Tuning a small binder against a Plasmodium vivax PIR protein

The target is a PIR superfamily protein, or possibly one domain of it, from the malaria parasite Plasmodium vivax. The site is mostly helical and mixes hydrophobic side chains with polar and charged ones.

Target sequence: MTNHLTSEHIEKLTSKINYSKFEDGEGKCDDVHFFSDVTDDLRGYLSVKDISDKITKALCYIYTKKPYHSNFESDLCSCIYYWIGDKIYAKTSNKGEFTQIMRMLHGVLNLTDKYIICKHFNYEINRDTFYKNKMLFDYSQDYGNINIHTAEINMMN

The starting binder, 64 residues long: GVMEDYKEIKKLAEEAKDPKLKAKMENFLKIVDELFESGEELDEEALVKAKKVFKALVEAEKAQ

Computed backbone of the complex, before any changes:
Amino acid sequence: MTNHLTSEHIEKLTSKINYSKFEDGEGKCDDVHFFSDVTDDLRGYLSVKDISDKITKALCYIYTKKPYHSNFESDLCSCIYYWIGDKIYAKTSNKGEFTQIMRMLHGVLNLTDKYIICKHFNYEINRDTFYKNKMLFDYSQDYGNINIHTAEINMMN
Amino acid sequence: GVMEDYKEIKKLAEEAKDPKLKAKMENFLKIVDELFESGEELDEEALVKAKKVFKALVEAEKAQ
Repeated sequence: MTNHLTSEHIEKLTSKINYSKFEDGEGKCDDVHFFSDVTDDLRGYLSVKDISDKITKALCYIYTKKPYHSNFESDLCSCIYYWIGDKIYAKTSNKGEFTQIMRMLHGVLNLTDKYIICKHFNYEINRDTFYKNKMLFDYSQDYGNINIHTAEINMMN
Repeated sequence: GVMEDYKEIKKLAEEAKDPKLKAKMENFLKIVDELFESGEELDEEALVKAKKVFKALVEAEKAQ
């Protein structure tokens, strides 16, 4: 009997949970008023102008989550990096455009004087290398869900 | 490091029983190989976390 749970478990636990929150526009920008300028800046870039609202809402989602979870900050920062980067590189292979957009958005995430929300964005990465690393990252997202499930099972023993 | 994590994943791929799981680990390692060969940047945190996912899945196979 093959162990269907292992392979299907990976497929069902892919990183789509966080990506879907960005894709569904769940971010609320009411308390993040300086992010309104982001939509205007994004309209200057052909790769993302049609999804500027969605990107802005994704930034707002991260910004409003920052007070609650330190481990959350690391994973969620990587999620938005790979989600935005995919939106850019799906429309263009221009590394210069990728660098300009990602640097600007990273700066917006760190506008507060008191702390840096996301410490590292790799701006200087070409399309091919970006997607190779996104695949590695997507596998790592399944780790978080598996660990939680495994910990619950072990606690019952 | 990176090379130790790579070798551990390679061993896990050899131990895996589910052909789909084995293929996923092999495809993952192929991507890592391409990054190594080209000298491109590798997301080392993603590598470590993916290793832990693969290890948990292989151990689950052994427990069943």

The binder meets the site with its second and third helices and the loop between them. Each round mutates the incumbent, the best binder so far. All structures and binding outcomes here come from computation, not experiment.

Round 1. With glutamate in place of Ala46 and threonine in place of Leu57, does predicted binding go down?

Result: Yes, sharply, and no reliable bound structure emerges. Both residues sit in the third helix, Ala46 against the target's Leu136 and Phe137, Leu57 against its Ile10 and Ile146. Adding charge or polarity to these greasy contacts is probably costly, though either mutation could be responsible.

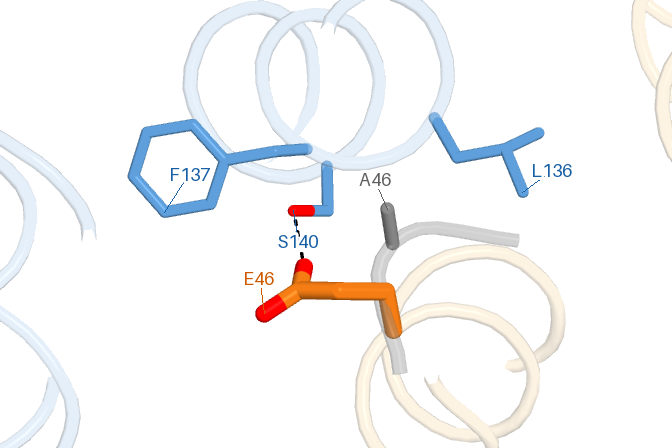
Glutamate in place of Ala46 near Leu136, Phe137 and Ser140, with the old side chain gray, the new one orange and target residues blue. Each close-up shows one of several predicted models, with close polar atoms joined by dashes; the discussion ignores those that don't recur across predictions.

Round 2. Is leucine in place of Lys20, with methionine in place of Glu40, predicted to strengthen or weaken binding?

Result: To weaken it greatly, leaving the placement uncertain. Lys20, in the second helix, has no steady target contact. Glu40, in the loop, hydrogen-bonds to the target's Thr129 and forms a salt bridge with its Lys132. Methionine can do neither job, but its effect is not tested alone.

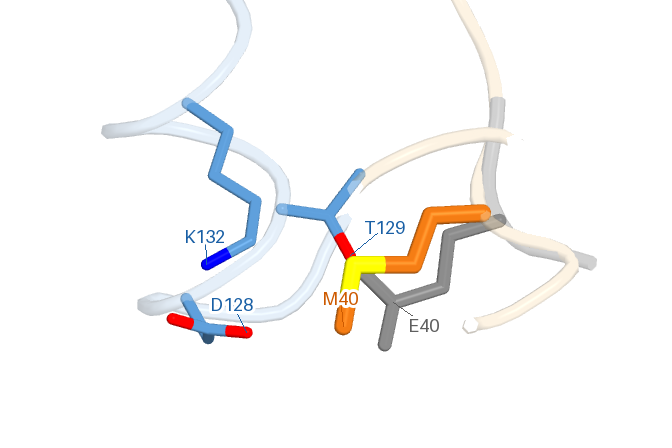
Methionine in place of Glu40, with the target's Asp128, Thr129 and Lys132.

Round 3. Is tryptophan in place of Leu35 a predicted improvement or a regression?

Result: A large regression, with no convincing complex. Leu35, in the second helix, rests against the target's Lys132, where a bulky double ring may not fit.

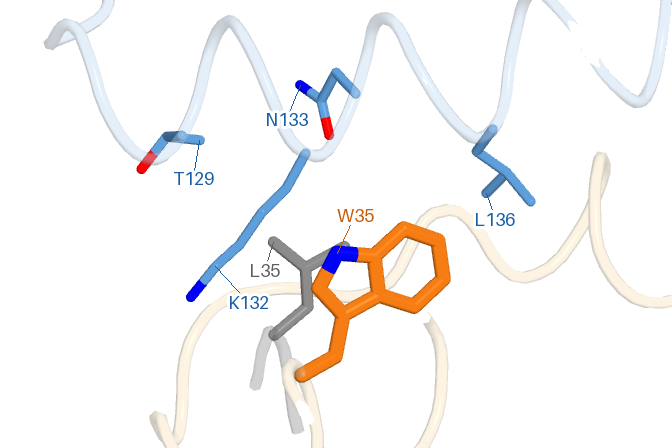
Tryptophan in place of Leu35, with the target's Thr129, Lys132, Asn133 and Leu136.

Round 4. What do glutamate in place of Leu42 and histidine in place of Asp43 do to predicted binding?

Result: It becomes far weaker, and the pose is unresolved. In the loop, Leu42 touches the target's Leu136, while Asp43 hydrogen-bonds to its Tyr82 and makes a backbone hydrogen bond with its Asn133. The pair plausibly upsets both hydrophobic and polar contacts.

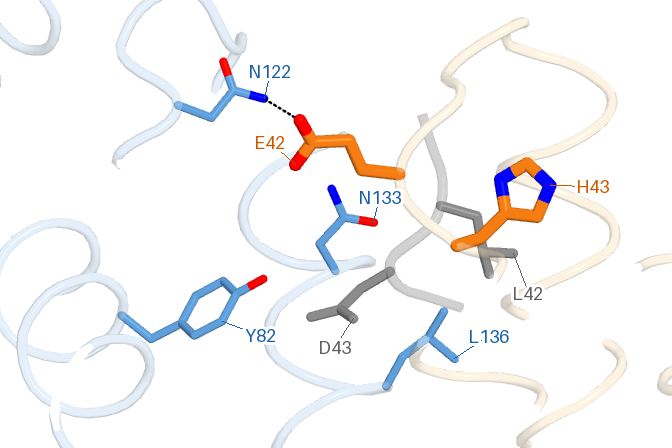
Glutamate in place of Leu42 and histidine in place of Asp43, with the target's Tyr82, Asn133 and Leu136.

Round 5. Would aspartate in place of Glu34 change predicted binding?

Result: Essentially no, so the incumbent stays. Glu34, in the second helix, forms a salt bridge with the target's Lys132, which the shorter aspartate only grazes. The binder shifts, and its Val53 leaves the target's Tyr143. This salt bridge seems dispensable.

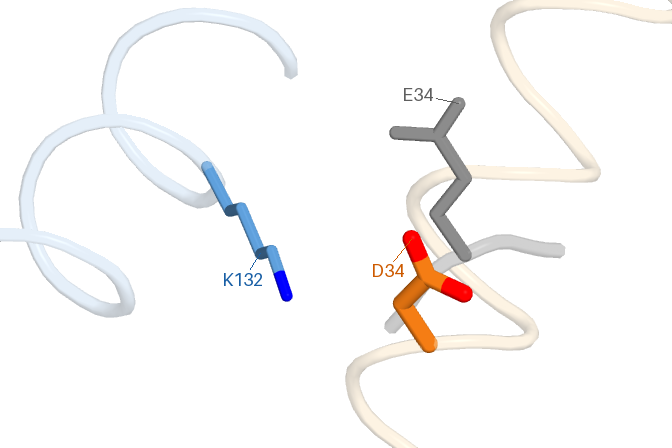
Aspartate in place of Glu34, with the target's Lys132.

Round 6. Does predicted binding survive tyrosine in place of Phe28, with aspartate in place of Glu34, intact?

Result: No, it weakens. Like phenylalanine, the second-helix tyrosine lies against the target's Leu136 and Tyr139, and Asp34 touches its Lys132 without a salt bridge. Since aspartate alone is neutral, suspicion falls on the added hydroxyl or on the combination.

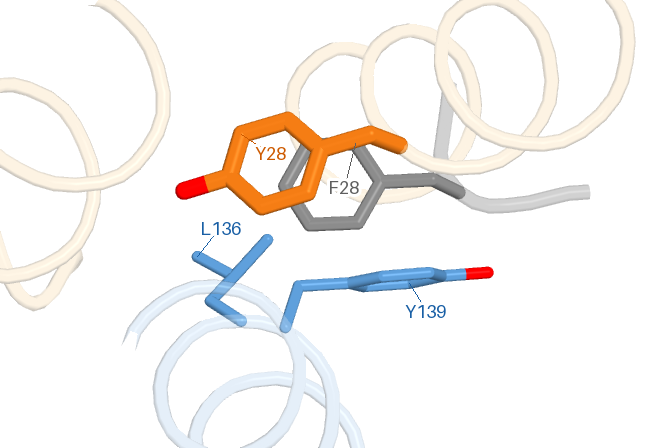
Tyrosine in place of Phe28, with the target's Leu136 and Tyr139.

Round 7. With lysine in place of Val32, does predicted binding go down?

Result: Yes, steeply, with no dependable pose. Val32, in the second helix, covers part of the target's Leu136, likely a poor neighbor for a long, charged side chain.

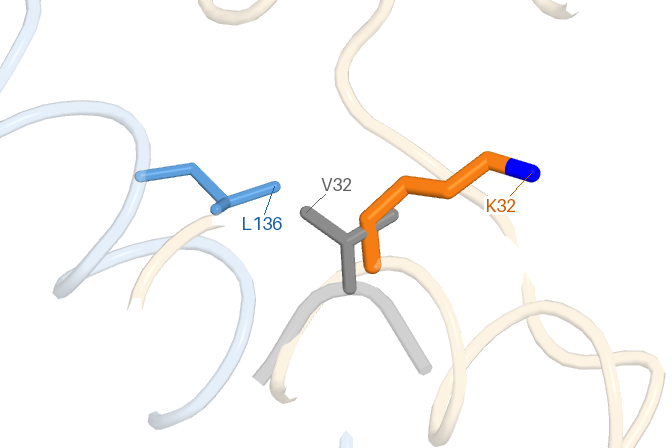
Lysine in place of Val32, with the target's Leu136.

Round 8. Is phenylalanine in place of Asp43, with tyrosine in place of Phe54, predicted to strengthen or weaken binding?

Result: To weaken it severely, and the binder cannot be placed with confidence. Phenylalanine cannot supply Asp43's hydrogen bond to the target's Tyr82. Phe54, which meets the target's Tyr139 from the third helix, gains a hydroxyl. Either change might be harmful.

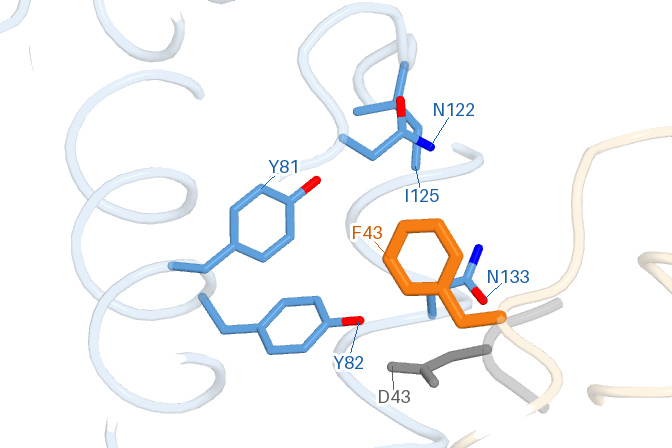
Phenylalanine in place of Asp43, with the target's Tyr82, Asn122 and Asn133.

Round 9. Is tryptophan in place of Phe28 a predicted improvement or a regression?

Result: Neither, and the incumbent remains. Tryptophan keeps the contacts with the target's Leu136 and Tyr139 and hydrogen-bonds to the Leu136 backbone. However, the binder's Lys24 and Phe54 lose that tyrosine, and its Leu42 loses that leucine. Gains and losses appear to cancel.

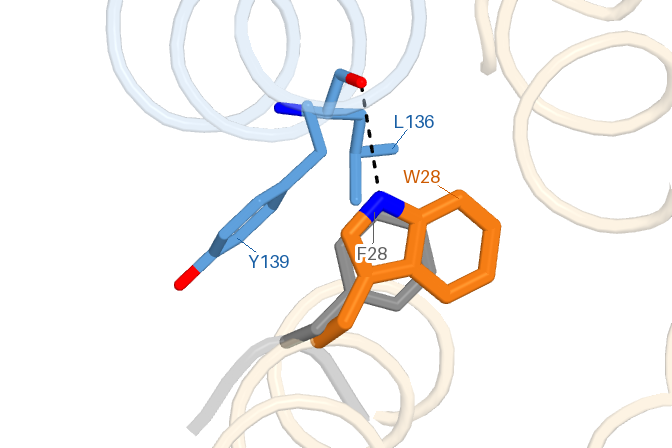
Tryptophan in place of Phe28, with the target's Leu136 and Tyr139.

Round 10. What consequence does tryptophan in place of Leu42 have for predicted binding?

Result: It becomes weaker. Tryptophan still reaches the target's Leu136, but the binder's Glu41 loses its hydrogen bonds with the target's Asn122 and Asn133, and Asp43 stops nestling against the latter. The large ring may displace the loop.

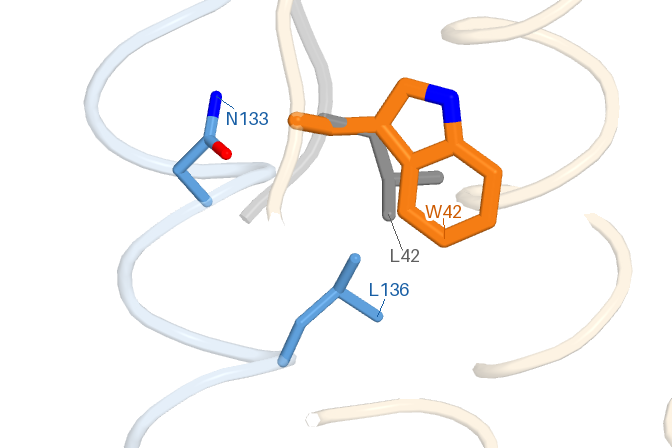
Tryptophan in place of Leu42, with the target's Asn133 and Leu136.

Round 11. Would tyrosine in place of Asp43 change predicted binding?

Result: Yes, it is much weaker, with no trustworthy complex. This time position 43 changes alone. Together with the histidine and phenylalanine variants, that suggests a small hydrogen-bond acceptor suits the space by the target's Tyr82 and Asn133 better than a ring.

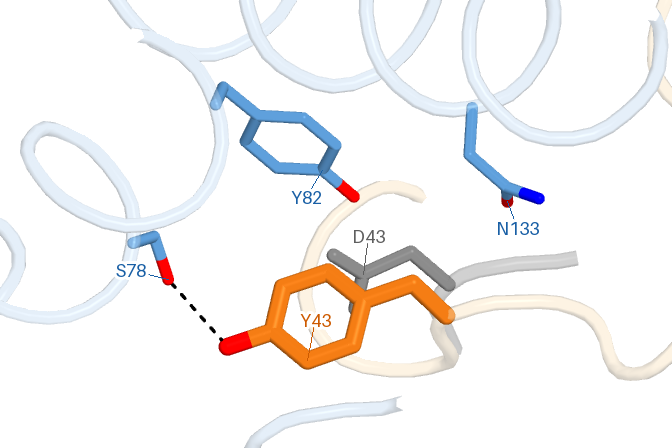
Tyrosine in place of Asp43, with the target's Ser78, Tyr82 and Asn133.

Round 12. Does predicted binding survive aspartate in place of Glu41, with lysine in place of Glu61, intact?

Result: Yes, and it improves, so both mutations enter the incumbent. Asp41 keeps the loop's hydrogen bond to the target's Asn122 and its backbone bond with Asn133. Position 61, in the third helix, has no steady target contact before or after. The binder's Leu42 and Lys49 even lose their packing on the target's Leu136 and Ser140, respectively. The contacts do not explain the gain, and neither mutation can take sole credit.

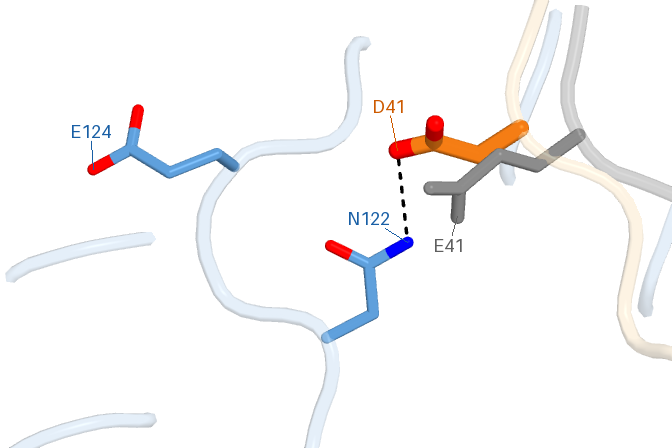
Aspartate in place of Glu41, with the target's Asn122 and Glu124.

Round 13. With leucine in place of Val32 and phenylalanine in place of Ala46, does predicted binding go down?

Result: Yes, a long way, and the pose becomes doubtful. Both original residues touch the target's Leu136, and Ala46 also meets its Phe137. The replacements are hydrophobic but larger, so crowding is a plausible cause.

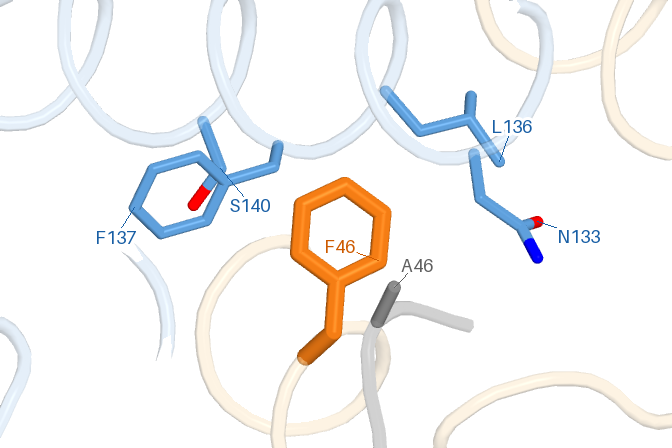
Phenylalanine in place of Ala46, with the target's Asn133, Leu136, Phe137 and Ser140.

Round 14. Is phenylalanine in place of Ala46, on its own, predicted to strengthen or weaken binding?

Result: To weaken it greatly, again without a settled pose. This mutation suffices to account for the previous round, leaving Leu32 unjudged. There is apparently little room beside the target's Leu136 and Phe137, which would also fit the glutamate variant.

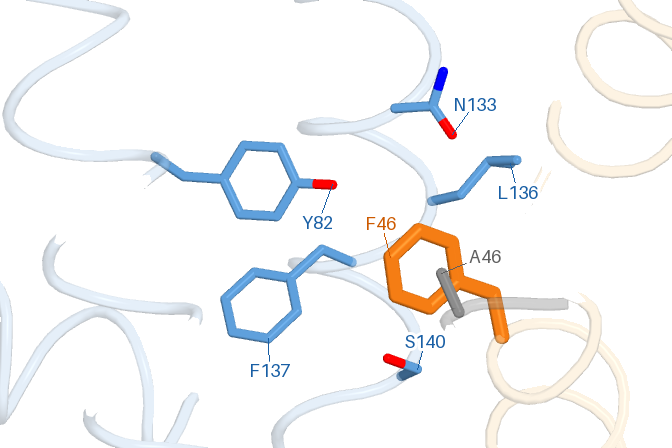
Phenylalanine in place of Ala46, with the target's Tyr82, Leu136 and Phe137.

Round 15. Is glycine in place of Val53 a predicted improvement or a regression?

Result: An improvement, and it becomes the incumbent. Val53, in the third helix, presses on the target's Tyr143, whereas glycine only brushes Tyr143 and Gly144. The binder shifts, and its Glu45 loses a hydrogen bond to the target's Ser74. Glycine usually destabilizes helices, but removing the side chain here may let the helix seat better.

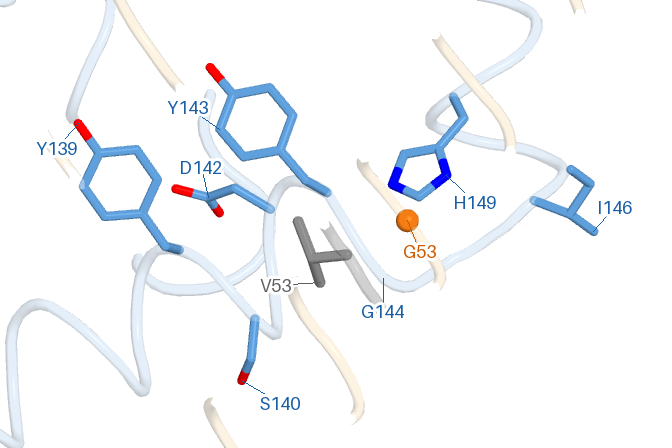
Glycine in place of Val53, with the target's Tyr139, Tyr143, Gly144 and Ile146.

Round 16. What do tyrosine in place of Lys24 and asparagine in place of Gly53 do to predicted binding?

Result: It becomes weaker, and the binder moves again. Lys24, in the second helix, now rests on the target's Tyr143, and tyrosine adds contact with its Tyr139. Asn53 only skims the target's Ser140 and Tyr143. Restoring bulk at 53 may undo the earlier gain, but the two effects cannot be separated.

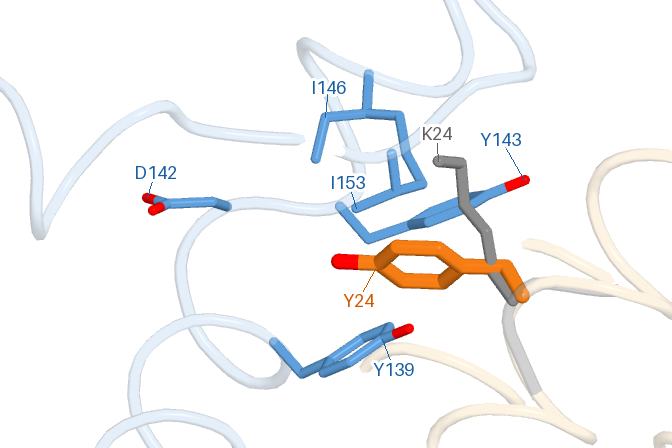
Tyrosine in place of Lys24, with the target's Tyr139 and Tyr143 and the old binder laid onto the new pose.

Round 17. Would valine in place of Ala50 change predicted binding?

Result: Yes, it is far weaker, with no credible bound arrangement. Ala50, in the third helix, sits against the target's Ser140, where a branched side chain probably holds the surfaces apart.

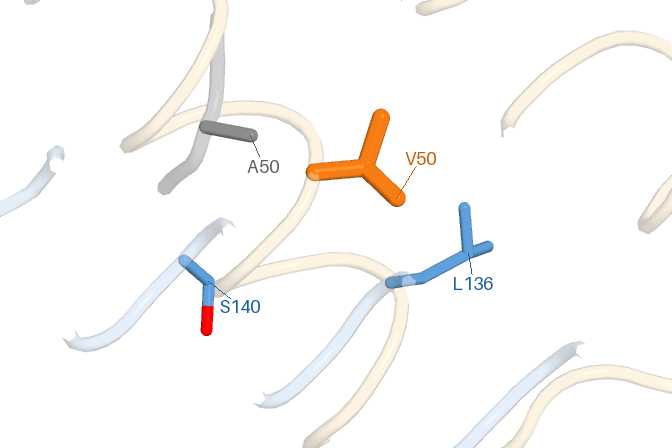
Valine in place of Ala50, with the target's Leu136 and Ser140 and the variant laid onto the earlier design's pose.

Round 18. Does predicted binding survive tyrosine in place of Lys24, with phenylalanine in place of Ala46, intact?

Result: No, it weakens drastically, and the placement is unreliable. Crowding by Phe46 at the target's Leu136 and Phe137 could explain this alone, so little is learned about replacing the lysine beside its Tyr143.

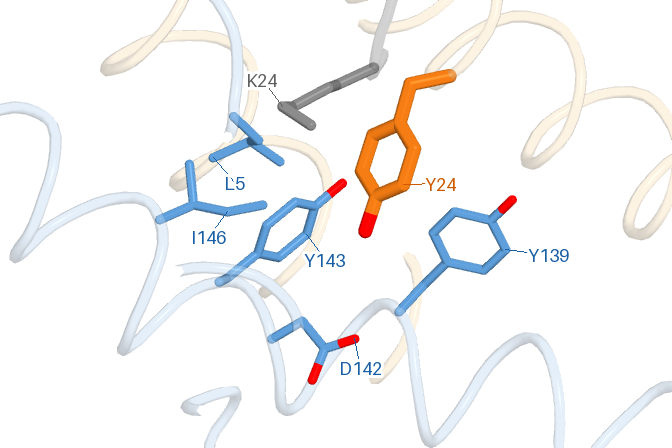
Tyrosine in place of Lys24, with the target's Tyr139, Asp142 and Tyr143.

The best design overall is the incumbent from round 15, carrying Asp41, Gly53 and Lys61. Its modelled interface is confident, and its predicted binding is far better than the starting binder's.

Final sequence: GVMEDYKEIKKLAEEAKDPKLKAKMENFLKIVDELFESGEDLDEEALVKAKKGFKALVEAKKAQ

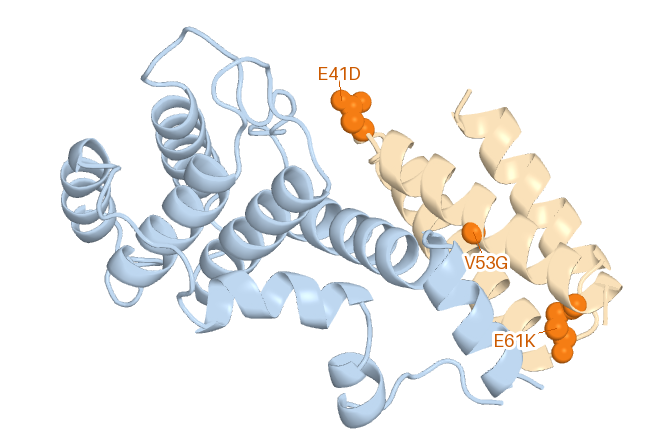
The final complex, with the target pale blue, the binder pale orange and side chains that differ from the start as orange spheres.

The predictions favor a hydrophobic face over the target's Leu136, Tyr139 and Tyr143, supplied by the binder's Phe28, Ile31, Val32, Leu35, Leu42, Phe54 and Leu57. Tryptophan is tolerated at 28 without gain. Avoid it at 35 and 42, and avoid lysine at 32.

In the binder's loop, they favor Asp43, hydrogen-bonded to the target's Tyr82, over aromatic replacements, with Asp41 and Asp43 making backbone bonds with the target's Asn133. The binder's Lys49 retains a salt bridge to the target's Asp75, though its value is untested. Salt bridges to the target's Lys132 appear optional, since the final design has none.

Along the binder's third helix, the predictions favor very small residues: alanine at 46 against the target's Leu136 and Phe137, alanine at 50 against its Ser140, and glycine at 53 near its Tyr143. Avoid adding bulk there, even when it is hydrophobic.